These notes follow one small antibody domain through a series of amino-acid swaps and ask what each does at its interface. The target is a bacterial pyruvate:ferredoxin oxidoreductase core domain-containing protein; the sequence used may be just one domain of it.

Target sequence: MNDKAHNKLVTRLVDKIRKNASEIIEIEEIYTEDAEVILVSFGISARICRYILDQARKEGLKVGLLRFITVWPFPEERIRKLAEHIRAFVVVEINLGQIVFEVERAAGGQCDTFLIPHAGGHIHDPQKVWERVKKFFK

The binder is a nanobody, a single domain of 114 residues that reaches its target mainly through three loops, CDR1, CDR2 and CDR3.

Starting design: QVQLVESGGGLVQVGGSLRLSCVVSGSVDELIRIGWYRQAPGKRREMVADIIYTDVTDYAGSVKGRFTISRDNAKKTSYLQMNNVKPEDTGVYYCRLRQDGDYWGQGTQVTVSS

Folding the sequences together gives this model.
């Protein structure tokens, strides 16, 4: 084993872990840097949002995904920065939907924030959620 | 097309109560997210209260405990119950629906007098 290569790899991994641990914020981002609309998800909605992301990108729609792995602490700074470049956050919530208020508060009015309802709003079929997401594009 | 019409504004004495209504018309099957905003003269429009289809609410700190937002999806109507009003509550109150787009009403005036 090459000790220099091993040490460099371990250092790189530690730096990534320290950044995430120092903020105690766990999120996953996919295609957020070039997005016009960012889907926001956590919990079981992540699968639906990933399907929507893939479908949108195949059709040339600039959709990004922001997935919360942990909700507390809330990633206010990152959302505020993303809000500078996008038209809207679209929150896909399976439970009570209250995350939309926190996203809007963090965005600070720099972009729109919308909510896609879950089962109580008659959205169970990923195809129906996809139809609704498409309405946020021109 | 979606239209929002506020009503129930008017003159109210300090410490009094007033109930605002916002009726949504057009192709809307459910009020997914509807809220109330207000604008005093010379000030920017600010959020007052917000409610989503699960009936979870959010309030501005200045009205928490005094104002209550609700919705009646069958009537496509949102209500803002304003209790213990203060002079600072004076302004034009707008309802806002966030659905497949962002829709605003034309506003209703609330004036709190001493």
């Amino acid at each position: 084993m090459n000790d220099k290569a091993h040490n460099k790899l371990v250092t790189r991994l530690v730096d990534k872990i320290r950044k995430n641990a120092s903020e105690i914020i766990e999120i996953e981002e996919i295609y957020t840097e070039d997005a016009e609309v960012i889907l926001v998800s956590f919990g079981i909605s992540a699968r639906i949002c990933r399907y929507i992301l893939d479908q949108a990108r195949k059709e040339g729609l600039k959709v990004g995904l922001l997935r919360f792995i942990t909700v507390w602490p809330f990633p206010e700074e990152r959302i505020r920065k993303l809000a500078e470049h996008i038209r809207a956050f679209v929150v896909v919530e399976i439970n009570l939907g209250q995350i939309v208020f926190e996203v809007e508060r963090a965005a600070g009015g720099q972009c729109d924030t919308f909510l896609i309802p879950h089962a109580g709003g008659h959205i169970h079929d990923p195809q129906k959620v996809w139809e609704r997401v498409k309405k946020f594009f021109k | 097309q979606v239209q929002l019409v506020e009503s129930g504004g008017g003159l109210v004495q300090v410490g009094g109560s007033l109930r605002l209504s916002c009726v949504v018309s057009g192709s809307v099957d459910e009020l997914i997210r509807i809220g109330w905003y207000r604008q005093a003269p010379g000030k920017r429009r600010e959020m007052v209260a917000d409610i989503i289809y699960t009936d979870v609410t959010d309030y501005a700190g200045s009205v928490k405990g005094r104002f209550t937002i609700s919705r009646d999806n069958a009537k496509k109507t949102s209500y803002l119950q304003m209790n213990n009003v203060k002079p600072e509550d004076t302004g034009v109150y707008y309802c806002r629906l966030r659905q497949d787009g962002d829709y605003w009403g034309q506003g209703t005036q609330v004036t709190v007098s001493s």

Residues are numbered sequentially along each chain. Every structure here is a computed model, and every change in binding is a prediction, not a measurement.

The modelled site on the target is a greasy patch ringed by charge. V100 and F101 share a helix with E104 and R105; F114 and L115 lie on a strand with D112 and T113; L96, G97 and P117 sit in loops; R132, K135 and F136 belong to another helix. On the binder, CDR1 brings I32, against L115 and P117, and R33, which forms a salt bridge with E104. CDR2 lays I52 and V56 over the patch around F101, while T54 hydrogen-bonds to the backbone of L96 and D58 pairs with R105. Binder D50 lies near target E104, and binder D102 near target D112; all four are negative. In CDR3, R98 also pairs with E104.

Each variant below is built on, and compared with, the best design so far.

### I52->L/Q99->N

One swap is in CDR2, the other in CDR3. This variant is a better predicted binder, so both swaps are carried forward. I52 lies against target G97, F101 and L115; L52 keeps all three and adds V100. At 99, both the old and new side chains only graze the target. A likely reason is the fuller greasy contact of L52, though the swaps are not tested apart.

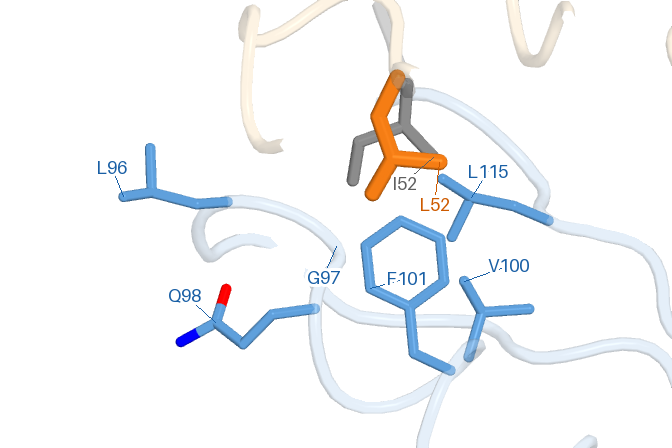
The I52->L swap beside target residues G97, V100, F101 and L115, with the old side chain gray, the new one orange and the target blue. In every panel, a dashed line is a polar contact in that particular model; only those that persist from model to model count as bonds in the text.

### R33->M/D102->S

These swaps fall in CDR1 and CDR3, and each removes a charge. The predicted effect is positive, and the variant becomes the best design so far. R33 gives up its salt bridge with target E104 and its hydrogen bond to the backbone of T113; M33 keeps only V100. Binder R98 still pairs with E104 and now hydrogen-bonds to the T113 backbone itself. S102 stays against F114 without the negative charge that D102 held near D112. Relief of that repulsion may help, but the pair cannot be split.

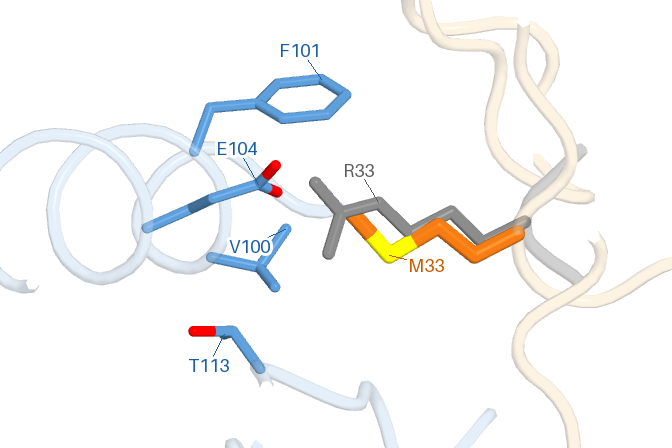
The R33->M swap beside target residues V100, F101, E104 and T113.

### M33->Y/T54->Y

Here two tyrosines enter, one in CDR1 and one in CDR2. The variant is expected to be a much weaker binder, and the best design so far stands. M33 had rested on target V100, and T54 had both touched L96 and hydrogen-bonded to its backbone. The model finds no trustworthy placement for the new side chains, so there are no new contacts to compare. Tyrosine is much larger than threonine, and crowding is one possible cause.

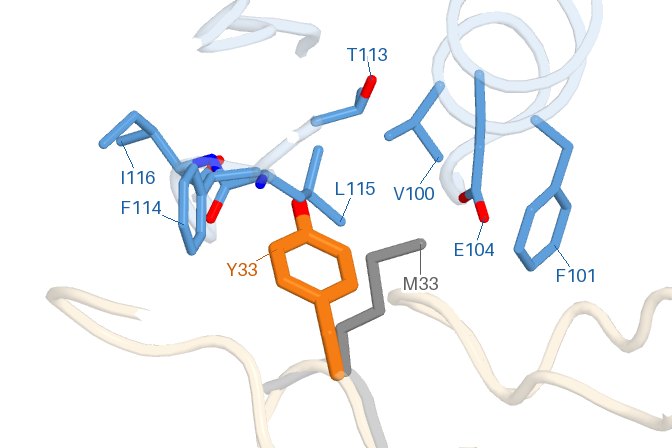
The M33->Y swap, with the variant laid onto the earlier design's pose, near target residues V100, F101, E104 and F114.

### V56->I/D58->N

Both swaps are in CDR2. The variant is predicted to bind about as well as the best design so far, which is kept. I56 holds the same target neighbours as V56, L96 and F101. N58 still lies against F101 but loses the salt bridge that D58 makes with R105. That loss carries no visible cost here, perhaps because the rest of the greasy contact is intact.

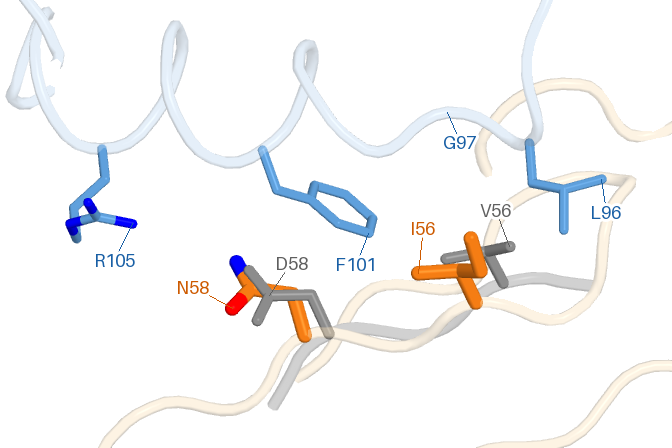
The V56->I and D58->N swaps beside target residues L96, F101 and R105.

### I32->Q/V56->M/T57->M

CDR1 takes one swap and CDR2 two. This is a far poorer predicted binder, and it is set aside. Q32 stays near target P117 and gains a hydrogen bond to R132, but loses L115. M56 keeps L96 and F101 and adds Q98, while residue 57 touches F101 only lightly before and after. The backbone of binder N99 also gains a hydrogen bond to R132. Extra polar bonds clearly do not rescue the prediction; putting a polar side chain where I32 met greasy residues may be part of the problem.

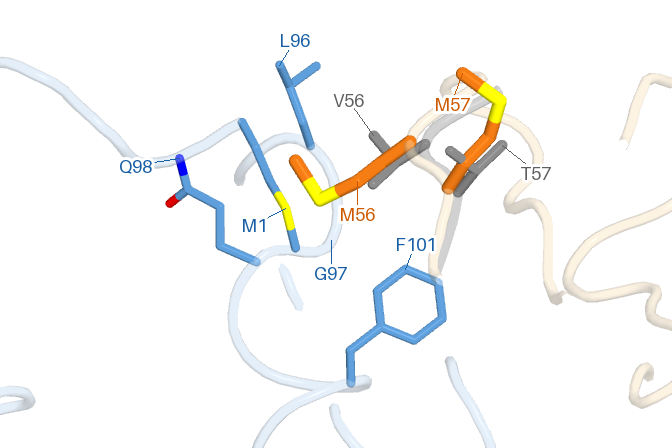
The V56->M and T57->M swaps beside target residues L96, Q98 and F101.

### R98->N/G101->D

Both swaps are in CDR3, and together they remove a positive charge and add a negative one. The predicted effect is strongly negative, so the best design so far is unchanged. R98 had paired with target E104, hydrogen-bonded to the backbone of T113 and lain against F114. N98 does none of this: the whole binder shifts to a different pose, where N98 meets I123 and D101 has no lasting contact. Asparagine has no charge to offer E104, a plausible reason for the shift, though D101 may contribute.

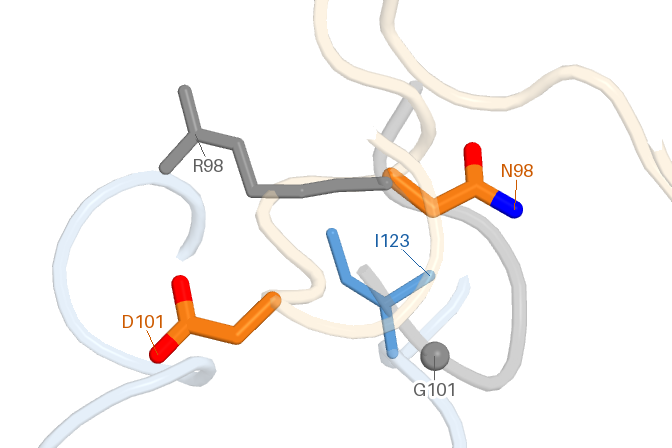
The R98->N and G101->D swaps near target residue I123, with the old binder laid onto the new pose.

### D58->F/N99->Y

An aromatic ring enters CDR2 and another enters CDR3. The variant is expected to be a weaker binder and is not adopted. F58 still lies against target F101 but cannot pair with R105 as D58 does. Y99 leaves F114 and F136 and brushes R132 instead, and binder Y53 gains a hydrogen bond to H118. The lost salt bridge is not a full explanation, since N58 lost it too at no predicted cost. The contacts leave the cause open.

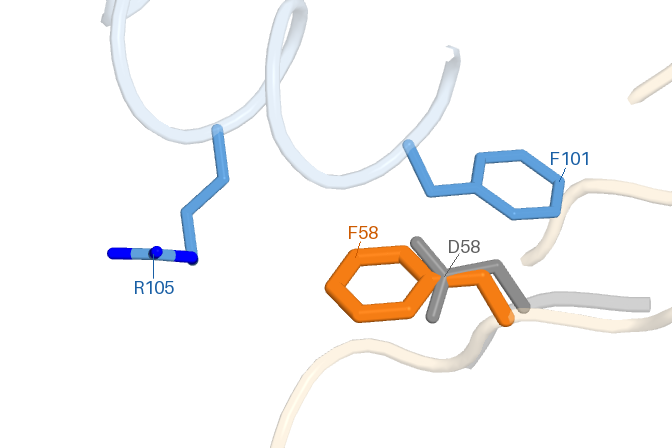
The D58->F swap beside target residues F101 and R105.

### L52->S/V56->H/D58->V

All three swaps are in CDR2. This is a poorer predicted binder, so the best design so far remains. L52 had covered target G97, V100, F101 and L115; S52 reaches only F101. H56 exchanges L96 for Q98, and V58 keeps F101 but not the salt bridge with R105. The small, polar serine gives up much greasy contact, which probably matters, but three swaps share the result.

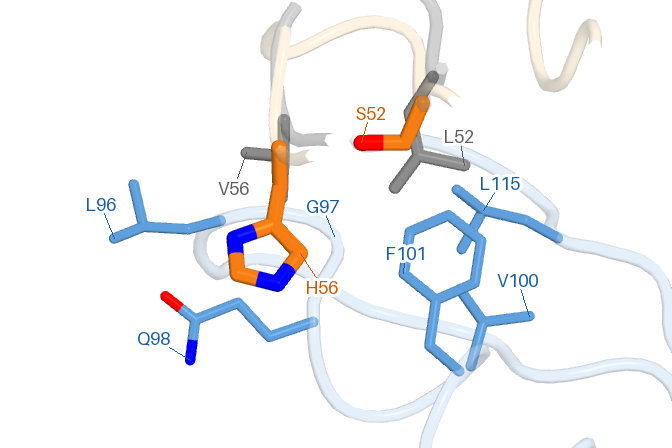
The L52->S and V56->H swaps beside target residues L96, G97, Q98, V100, F101 and L115.

### Y53->V/G101->I

One swap is in CDR2 and one in CDR3. The predicted effect is close to nil, and the earlier design is retained. Y53 touched target L115 and P117 and hydrogen-bonded to the backbone of H118; V53 keeps only P117. I101 still brushes F114, while binder S102 loses its contact there. Elsewhere, binder Y37, in the framework, gains a hydrogen bond to E104. Gains and losses may roughly cancel.

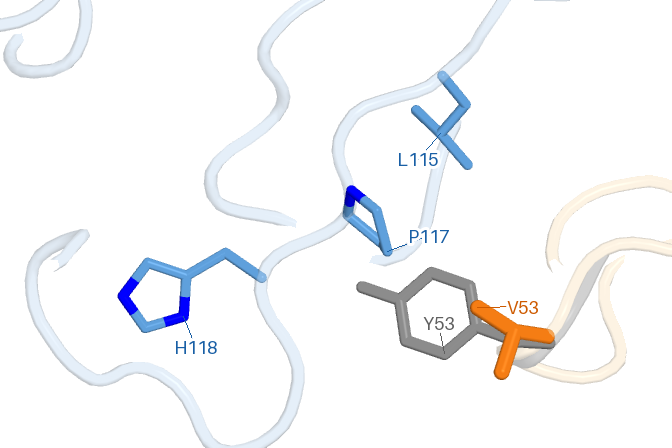
The Y53->V swap beside target residues L115, P117 and H118.

### D50->N/Y53->I/G101->K

Two swaps are in CDR2 and one in CDR3. The variant is expected to be a stronger binder, and all three swaps are carried forward. N50 still lies against target F101 but no longer holds a negative charge near E104. I53 keeps P117 and loses the other contacts of Y53; K101 grazes F114. There are losses too: binder D100 no longer forms a salt bridge with K135, and S102 leaves F114. Easing the repulsion at E104 is a reasonable explanation, but no variant isolates it.

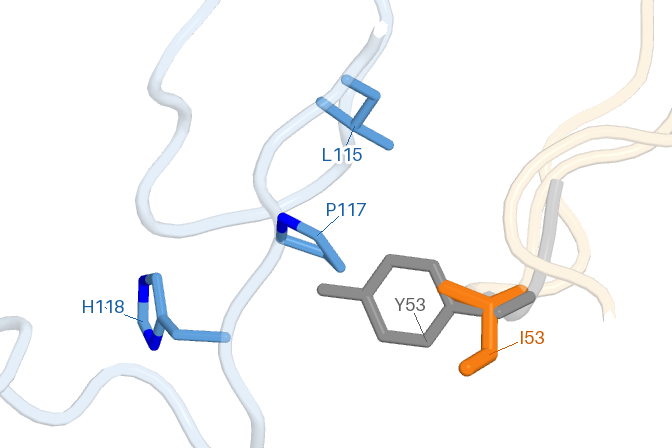
The Y53->I swap beside target residues L115, P117 and H118.

### E30->D/T54->N/T57->P

CDR1 takes one swap and CDR2 two. The variant is predicted to be on a par with the best design so far, which stays in place. N54 keeps both the contact with target L96 and the hydrogen bond to its backbone. Position 30 has no steady contact in either version, and position 57 only skims F101. Binder N50 trades its contact with F101 for a hydrogen bond to E104, and V56 loses L96 and F101. Asparagine, like threonine, can hydrogen-bond through its side chain, which fits the unchanged role of position 54.

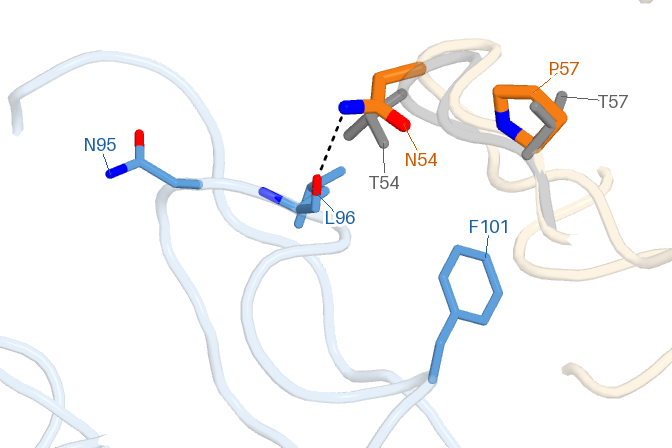
The T54->N and T57->P swaps beside target residues N95, L96 and F101.

### I32->T/L52->R/R98->K

This variant takes one swap in each CDR. It is a far poorer predicted binder and goes no further. The swaps replace I32, against target L115 and P117; L52, in the greasy patch; and R98, which pairs with E104 and hydrogen-bonds to the T113 backbone. The model offers no reliable pose, so the new contacts are unknown. Placing a charged arginine among greasy residues is a likely liability, though not an isolated one.

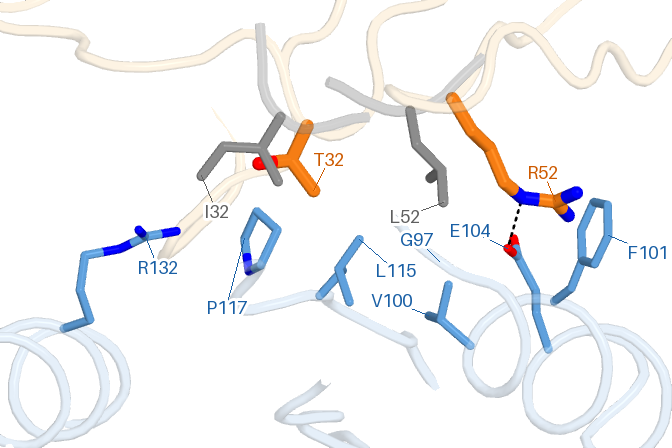
The L52->R and I32->T swaps near target residues G97, V100, F101, L115 and P117.

### I53->L/T57->L/S102->F

CDR2 takes two leucines and CDR3 a phenylalanine. The predicted effect is strongly negative, and the best design so far holds. I53 had rested on target P117, while T57 and S102 had made only light contact, S102 with D112 and F114. No dependable pose emerges. Phenylalanine is far bulkier than serine and may not fit, but the contacts cannot show which swap does the harm.

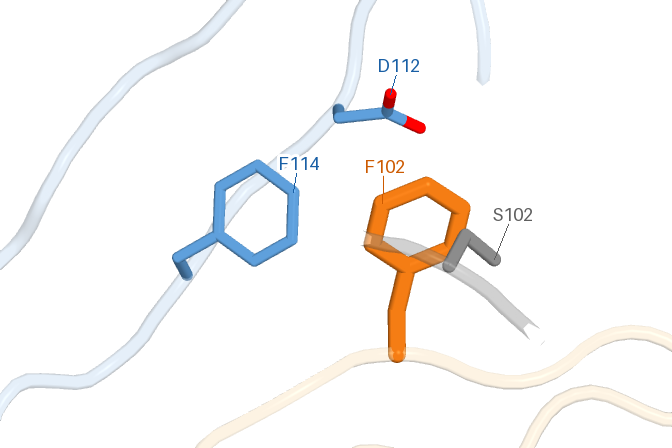
The S102->F swap near target residues D112 and F114.

### T54->P/T57->L/D100->S

Two swaps are in CDR2 and one in CDR3. The variant is expected to be a much weaker binder, and it is dropped. T54 had hydrogen-bonded to the backbone of target L96, and D100 had lain against K135. Again the modelled placement is too uncertain to read. Proline's side chain cannot make the hydrogen bond that threonine's does, which may contribute.

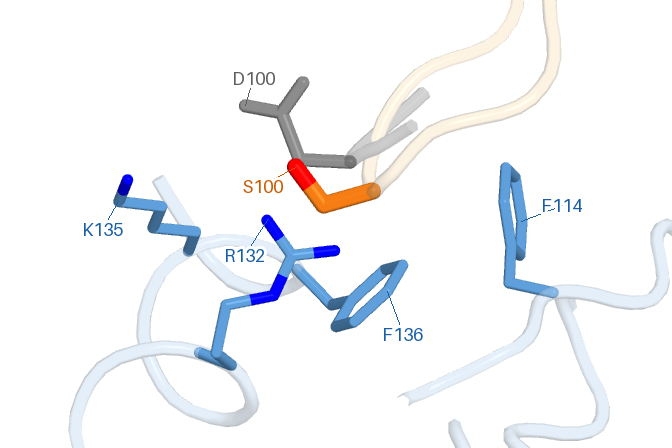
The D100->S swap, with the variant laid onto the earlier design's pose, near target residues F114, R132, K135 and F136.

### L52->G/T54->I/N99->D

Two swaps fall in CDR2 and one in CDR3. This is a far poorer predicted binder, so the best design so far is untouched. L52 had covered target G97, V100, F101 and L115, and T54 had held the backbone of L96. The model gives no pose worth interpreting. Glycine has no side chain to cover the patch, and isoleucine's cannot hydrogen-bond, so both losses are plausible causes.

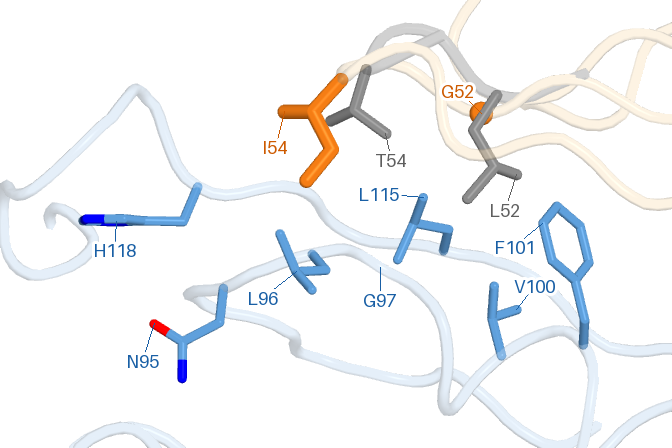
The L52->G and T54->I swaps near target residues L96, G97, V100, F101 and L115.

### The final design and what this target wants

The overall best is the variant that brought in N50, I53 and K101, on top of L52, N99, M33 and S102. It is a far better predicted binder than the starting design.

Final design: QVQLVESGGGLVQVGGSLRLSCVVSGSVDELIMIGWYRQAPGKRREMVANILITDVTDYAGSVKGRFTISRDNAKKTSYLQMNNVKPEDTGVYYCRLRNDKSYWGQGTQVTVSS

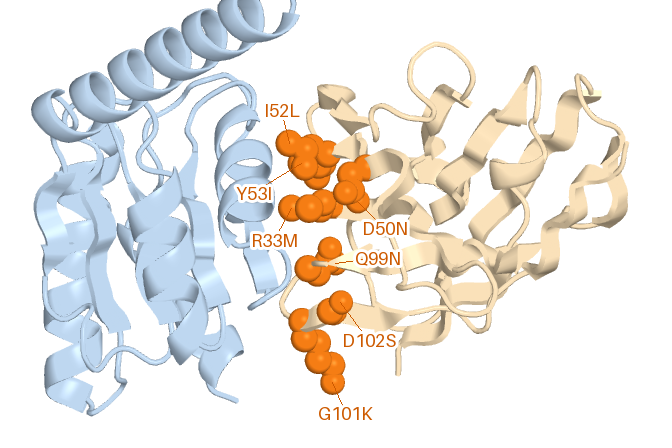
The whole final complex, with the target pale blue, the binder pale orange and the side chains that differ from the start shown as orange spheres.

The predictions favor a greasy centre. Position 52 wants leucine over G97, V100, F101 and L115; serine, arginine and glycine there all appear in poorer variants. Position 32 seems to want isoleucine, since glutamine and threonine both accompany large losses. Valine or isoleucine suits position 56.

Around that centre, a few polar contacts matter. Position 54 favors a modest side chain that can hydrogen-bond to the L96 backbone: threonine or asparagine, rather than tyrosine, proline or isoleucine. Arginine at 98 serves E104, T113 and F114 together, and both variants that replace it fare far worse. Position 58 accepts aspartate or asparagine, so its salt bridge with R105 looks dispensable.

Some positions are more forgiving. Position 53 accepts valine in a neutral variant and isoleucine in a better one, and position 101 does the same with isoleucine and lysine.

Avoid negative charge facing E104 or D112: both variants that remove it, at 50 and at 102, are better predicted binders. Be wary, too, of large aromatics at 33, 54, 58, 99 and 102. Nearly all these lessons come from swaps made together, so treat them as leads to test one at a time.